# Nanobody substitutions against a Sutterella PUB domain-containing protein

The target, a PUB domain-containing protein from Sutterella sp.: MSDDCKYCADFIRKGLEKVPHFEEVCAILRLDPKKRKDQSEIVHALTSIGQFGTIRLARKYPFVTDEAQFQMVARTALEFYWLVLDERSEIVRRETEVKMAERERERKAEEEAVEREVARRMQEIREKWPQAA

The starting nanobody, numbered sequentially rather than by an antibody scheme: EVQLVESGGGLVQPGGSLRLSCTASGMISSINLMGWYRQAPGNQRELAATIFGSGITRYADSVKGRFTISRDKNTVYLQMNSLKPEDTAVYYCHLAVLYDDEPIVNYWGQGTQVTVSS

Co-folded model of the target and the binder:
């Protein structure tokens, strides 16, 4: 229903590129990282496991009973969680830079508009009072 | 109890090199990552480099190509080459451990000073 994780597709893409065994782990959890409907669950599940411990894996995916698979999921979840933290920090930094640049352009445009208005009014005063020299 | 001990800091000239090391001791789950953060005066602490159990490494853009992180079991190293004055900071060893039934636990070293100045 609410499958509007704004950056989930991006996190999935980076997980596939940078995290060893990412696609295998998704398959172990019976999720497909190429299906948009699964992407939000993958991001939530792996970051929850990586942040809050392997009890989240045992509780939500009790069908993962093989110890080697369980350990692979847990290790991958930690790596993916840290990737997501790094990417979130970069997204925030980039968006802040864009906002600050936009505000600076607006500030300068306001200054220029004020300067033009002052100049125009000073010229009107000089035209009205030409003897003030 | 988990303890992190850093060493290898010091004073060097621009263009010089330093190698930091950090050893984690205590009971540590096999699922963990280690890394280095740094904090210059007046700034917030920032990531310099991270290494995962898989061997994957990540670097801040500001240090890519100059710093190399490596790991031997519970000891992490940071080889810092082509050092610049802006690399001057306290460098903190970081360990994050994933346990069974509690939130991820972060451990920090006491920090080691790196000063790059002529």
């Amino acid at each position: 229903m609410s499958d509007d994780c704004k950056y989930c597709a991006d996190f999935i893409r980076k997980g596939l590129e940078k995290v060893p065994h990412f696609e295998e782990v998704c398959a172990i959890l019976r999720l497909d990282p190429k299906k948009r409907k699964d992407q939000s669950e993958i991001v939530h599940a792996l970051t929850s496991i990586g942040q809050f411990g392997t009890i989240r894996l045992a509780r939500k995916y009790p069908f993962v009973t093989d110890e080697a698979q369980f350990q692979m999921v847990a290790r991958t979840a930690l790596e993916f969680y840290w990737l997501v933290l790094d990417e979130r920090s970069e997204i925030v930094r980039r968006e802040t830079e864009v906002k600050m640049a936009e505000r600076e352009r607006e500030r300068k445009a306001e200054e220029e508009a004020v300067e033009r208005e002052v100049a125009r009014r000073m010229q009107e005063i000089r035209e009205k009072w030409p003897q003030a020299a | 109890e988990v303890q992190l001990v850093e060493s290898g800091g010091g004073l060097v000239q621009p263009g010089g090199s330093l190698r930091l090391s950090c050893t984690a001791s205590g009971m540590i789950s096999s699922i963990n990552l280690m890394g280095w953060y740094r904090q210059a005066p007046g700034n917030q602490r920032e990531l310099a480099a991270t290494i995962f159990g898989s061997g994957i490494t990540r670097y801040a853009d500001s240090v890519k190509g100059r710093f190399t992180i490596s790991r031997d079991k519970n000891t992490v190293y940071l080889q810092m080459n082509s050092l610049k004055p802006e690399d001057t900071a306290v460098y903190y060893c970081h360990l994050a451990v994933l346990y069974d039934d509690e939130p991820i636990v972060n451990y920090w070293g006491q920090g080691t000073q790196v000063t790059v100045s002529s």

Every structure and effect described here was computed, and none rests on a binding measurement.

## Side chains around target L78

The first variant was L98->F in CDR3, where the leucine lay against target G50, G53, T54 and L78. It was predicted to be very harmful. No reliable binding mode emerged, suggesting that a rigid ring was too large for this glycine-lined site.

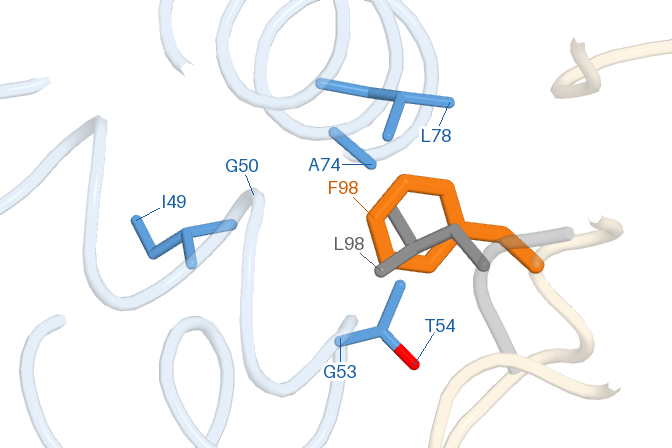
L98->F near target G50, G53, T54 and L78, with the old side chain gray, the new one orange and target residues blue. Only one of the repeated predictions is pictured each time, with dashes for its possible hydrogen bonds; the text goes by what most predictions agree on, which may be fewer bonds.

In CDR2, F52->Y altered a ring that rested on target E79 and W82. The substitution was predicted to be harmful, and the binder's placement became uncertain. The added hydroxyl may have lacked room or a polar partner.

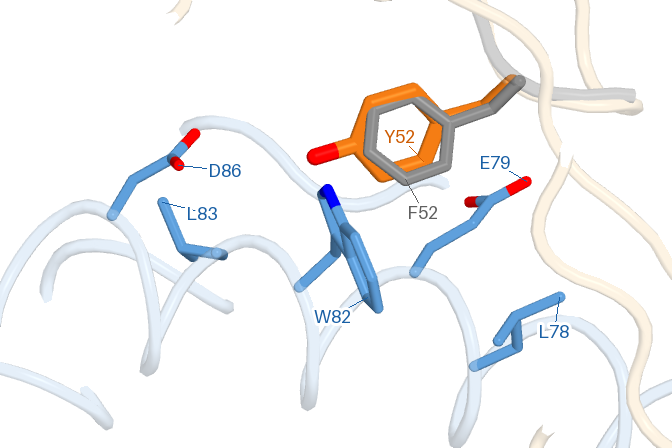
Binder F52->Y beside target E79, W82 and L83.

I31->V shortened a CDR1 side chain that touched target A74 and L78. This was predicted to be harmful to the starting design. Valine kept those partners and added target R75, while binder I104 reached target L78, so the contacts did not explain the setback.

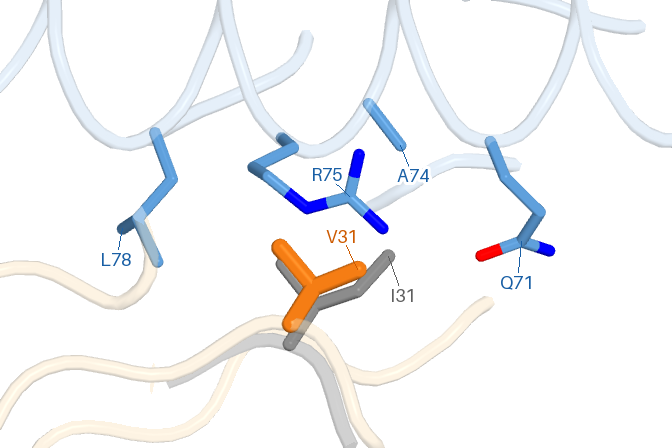
I31->V among target Q71, A74, R75 and L78.

## CDR3 along target Q51 to I55

D100->S replaced an aspartate that made backbone hydrogen bonds with target T54 and I55, plus a further hydrogen bond to T54. It was predicted to be helpful and became the baseline. Serine kept only the backbone pairing. Shedding a charge that is costly to shield from water may have outweighed the lost bond.

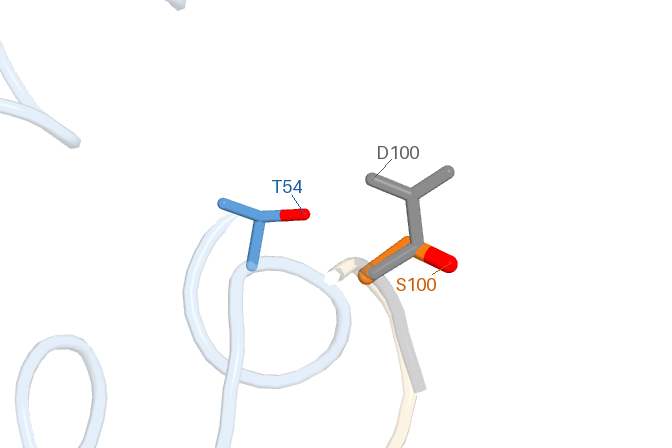
D100->S next to target T54.

Next door, Y99->D changed a residue whose backbone hydrogen-bonded to target T54. The variant was predicted to be severely harmful. It had no dependable docked position, perhaps because tyrosine supported the loop's shape or because a new charge was unwelcome there.

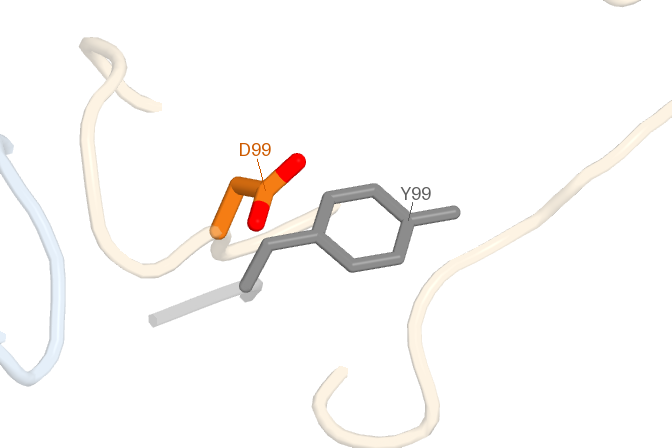
Y99->D, with no target residue near enough to be drawn.

I104->L rearranged the branching of a side chain that, in the baseline, contacted target W82 while its backbone bonded to target Q51. Predicted to be helpful, it was carried forward with D100->S. Leucine retained both interactions and also reached target L78 and Y81. Branching farther from the backbone probably suited this hydrophobic patch.

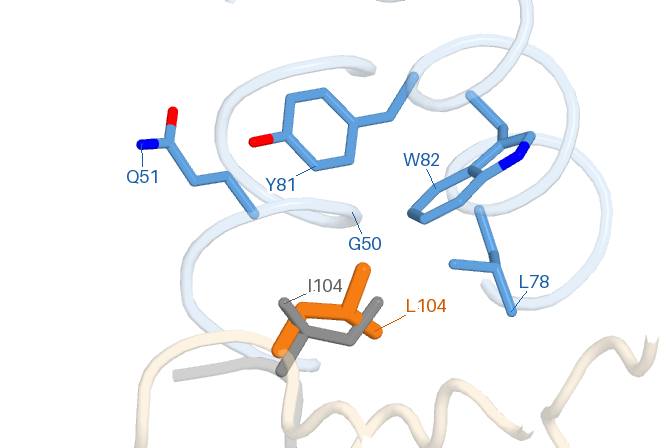
I104->L among target Q51, L78, Y81 and W82.

L98->H returned to the leucine, which now touched target G50, G53, T54, A74 and L78. It was predicted to be highly harmful. As with phenylalanine, the model could not place the binder with confidence. The site appeared to need an aliphatic shape and to reject flat rings, polar or not.

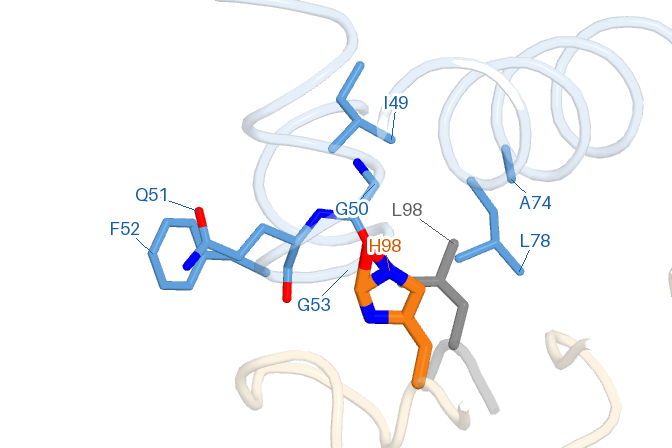
L98->H near target G50, G53, A74 and L78.

E102->D shortened a glutamate that only grazed target Q51, F52 and G53. Despite preserving the charge, it was predicted to be harmful. Aspartate still brushed target F52 and G53 but no longer Q51. So faint a difference explained little, although aspartate may have favored a different loop conformation.

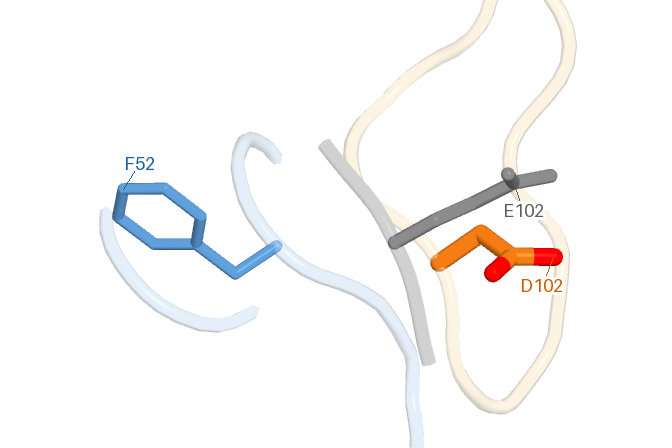
E102->D beside target F52.

## CDR2 facing target P20 and E79

I56->S put a small polar residue where isoleucine had leaned on target P20. The substitution was predicted to be helpful and joined the baseline. Serine still touched P20 and gained a hydrogen bond to target E79. A hydroxyl was probably a better neighbor for that carboxylate than a hydrocarbon.

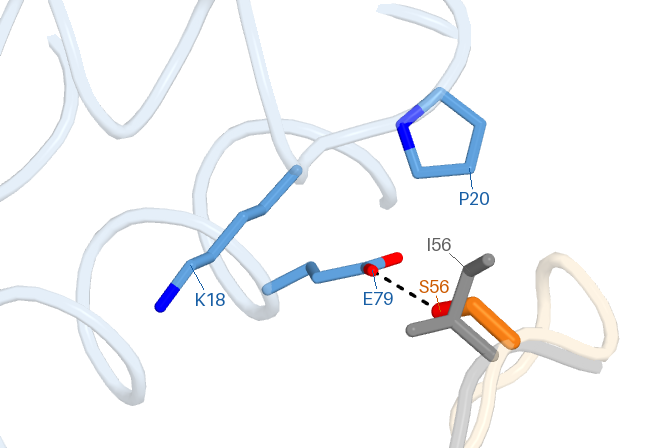
I56->S near target K18, P20 and E79.

S54->R enlarged a nearby serine that also touched target P20 and hydrogen-bonded to target E79. This variant was predicted to be strongly harmful. The binder shifted, and arginine lay against target W82, having lost both earlier partners. Although its charge complemented E79, it was probably too long for the serine's place.

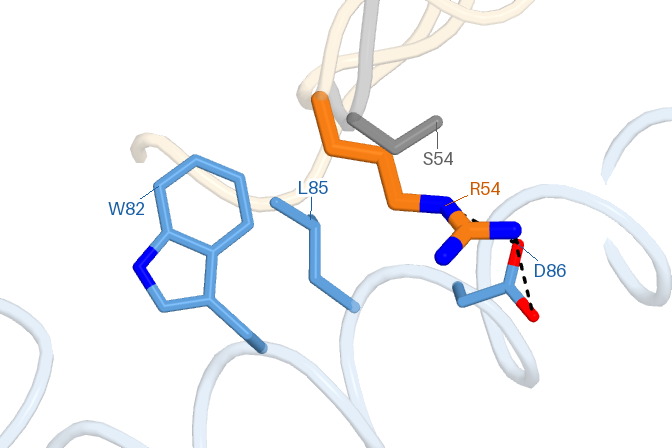
S54->R near target W82, L85 and D86, with the previous binder superimposed on the new pose.

## CDR1 and CDR3 across the target helices

N32->D added a charge to a CDR1 residue in marginal contact with target L78. It was predicted to be harmless, but offered no gain and was not kept. Aspartate remained just as peripheral, which probably explained the tolerance, although binder I31 lost its contact with L78.

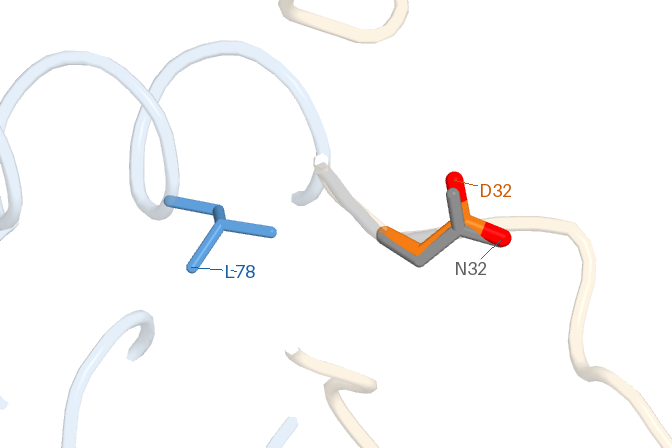
N32->D beside target L78.

At the base of CDR3, H94->W enlarged a ring that sat against target W82. The change was predicted to be harmful. Tryptophan still met W82, but binder A96 no longer did. Elsewhere, binder S30 hydrogen-bonded to target Q71, binder R58 formed a salt bridge with target E79, and binder L98 reached target I49. These gains apparently could not offset disturbed packing around W82.

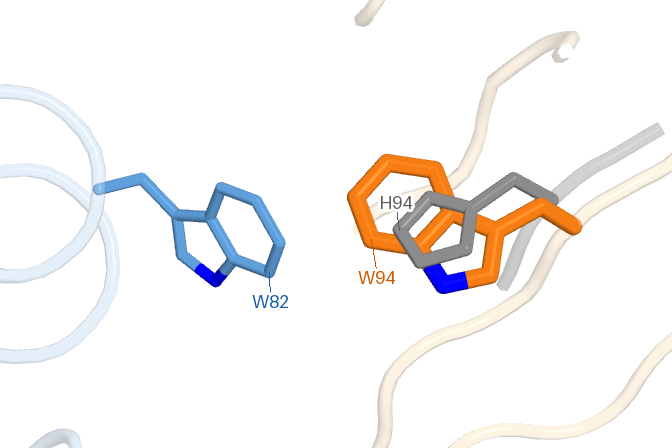
H94->W against target W82.

S100->Y placed a large ring on the residue whose backbone paired with target T54 and I55. Predicted to be harmless and no better, it left serine in the baseline. Tyrosine preserved the pairing and added packing against both residues. With two very different neutral side chains performing alike, the backbone seemed to do the main work here.

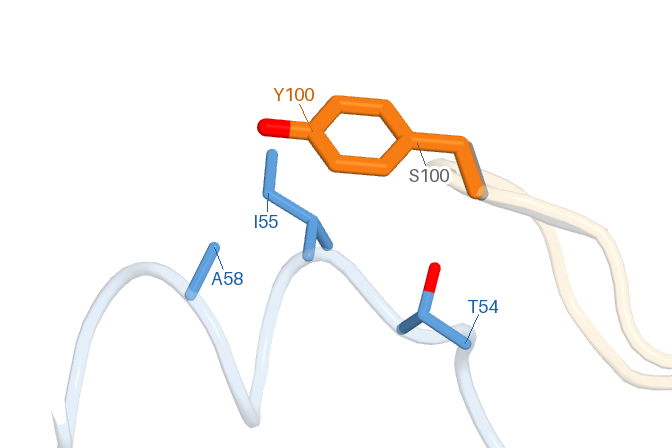
S100->Y near target T54, I55 and A58.

I31->V was tried again on the updated baseline, where isoleucine still touched target A74 and L78. This time it was predicted to be harmless, though it was not adopted. Valine again added target R75, and binder L98 reached target I49. Its cost seemed to depend on the rest of the binder, and it helped in neither setting.

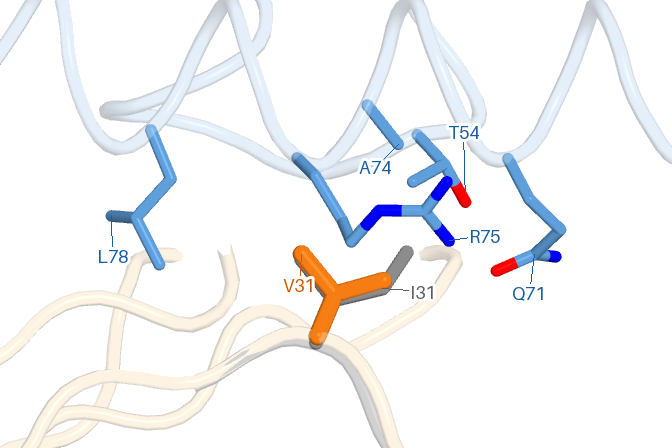
I31->V near target A74, R75 and L78.

P103->D replaced a CDR3 proline that only skimmed target Q51 and F52. The variant was predicted to be very harmful. No trustworthy complex was obtained. Proline may have held the loop in shape, and aspartate also extended an already acidic stretch of the binder.

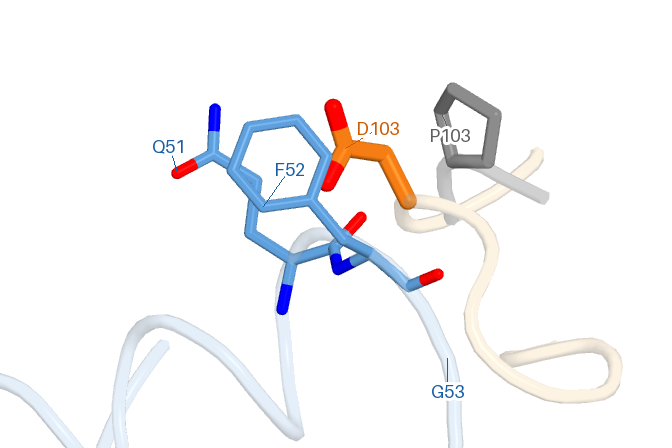
P103->D near target Q51, F52 and G53, with the variant superimposed on the earlier design's pose.

In CDR1, S30->D changed a serine lying just within reach of target Q71. It was predicted to be harmless, with no benefit, and the baseline stood. Aspartate made no consistent contact with the target and probably faced solvent.

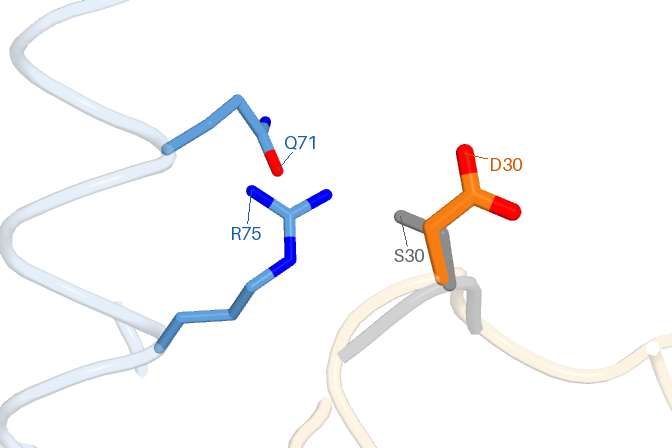
S30->D near target Q71 and R75.

L104->F put an aromatic ring in place of the leucine that contacted target L78, Y81 and W82 and bonded to target Q51 through its backbone. This was predicted to be harmful. Phenylalanine kept the backbone bond and both aromatic neighbors but lost L78. Fit seemed to matter more than hydrophobic bulk, since leucine outperformed both isoleucine and phenylalanine.

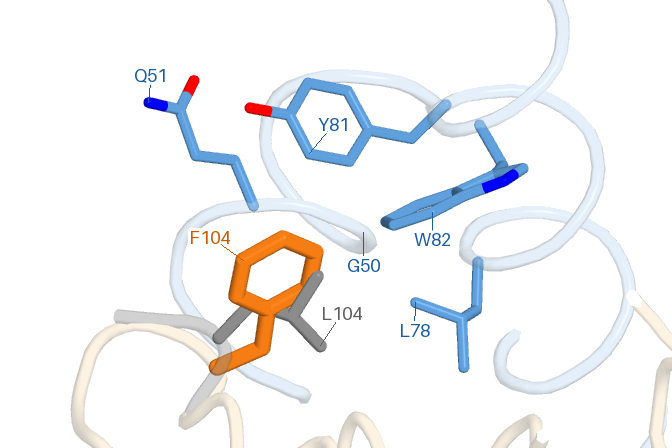
L104->F among target Q51, L78, Y81 and W82.

## The resulting interface

The best design carried I56->S + D100->S + I104->L. It was predicted to be a large improvement on the starting nanobody, and its interface was modelled with confidence.

Its sequence: EVQLVESGGGLVQPGGSLRLSCTASGMISSINLMGWYRQAPGNQRELAATIFGSGSTRYADSVKGRFTISRDKNTVYLQMNSLKPEDTAVYYCHLAVLYSDEPLVNYWGQGTQVTVSS

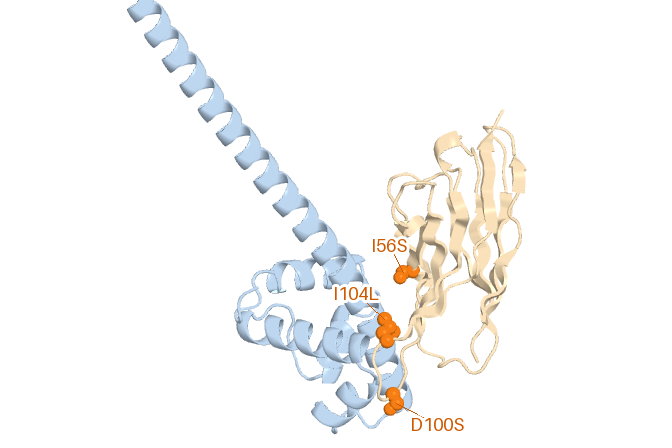
The final complex, with the target pale blue, the binder pale orange and the side chains that differ from the start shown as orange spheres.

## What the target wants from a binder

The predictions favored closely fitted cover for target L78 and W82. Binder I31, L33, L98 and L104 met L78, while binder L33, F52, H94, A96 and L104 surrounded W82. Leucine was preferred at binder positions 98 and 104, phenylalanine over tyrosine at 52, and histidine over tryptophan at 94. Isoleucine was the safer choice at 31.

Along the target stretch from Q51 to I55, the predictions favored backbone pairing with CDR3, supplied by binder Y99, S100, E102 and L104. Position 100 did best with a neutral side chain, small or large. Beside target P20 and E79, the favored residues were serines at binder positions 54 and 56, short enough to fit and able to hydrogen-bond to the carboxylate.

The changes to avoid, according to the models, were rings at binder position 98, extra bulk at 52, 54, 94 and 104, and aspartate at 99, 100, 102 or 103. Aspartate was tolerated at the peripheral positions 30 and 32 but brought no gain. Extra contacts alone did not signal a better design, and residues with little direct contact, such as binder P103, could still be important to keep.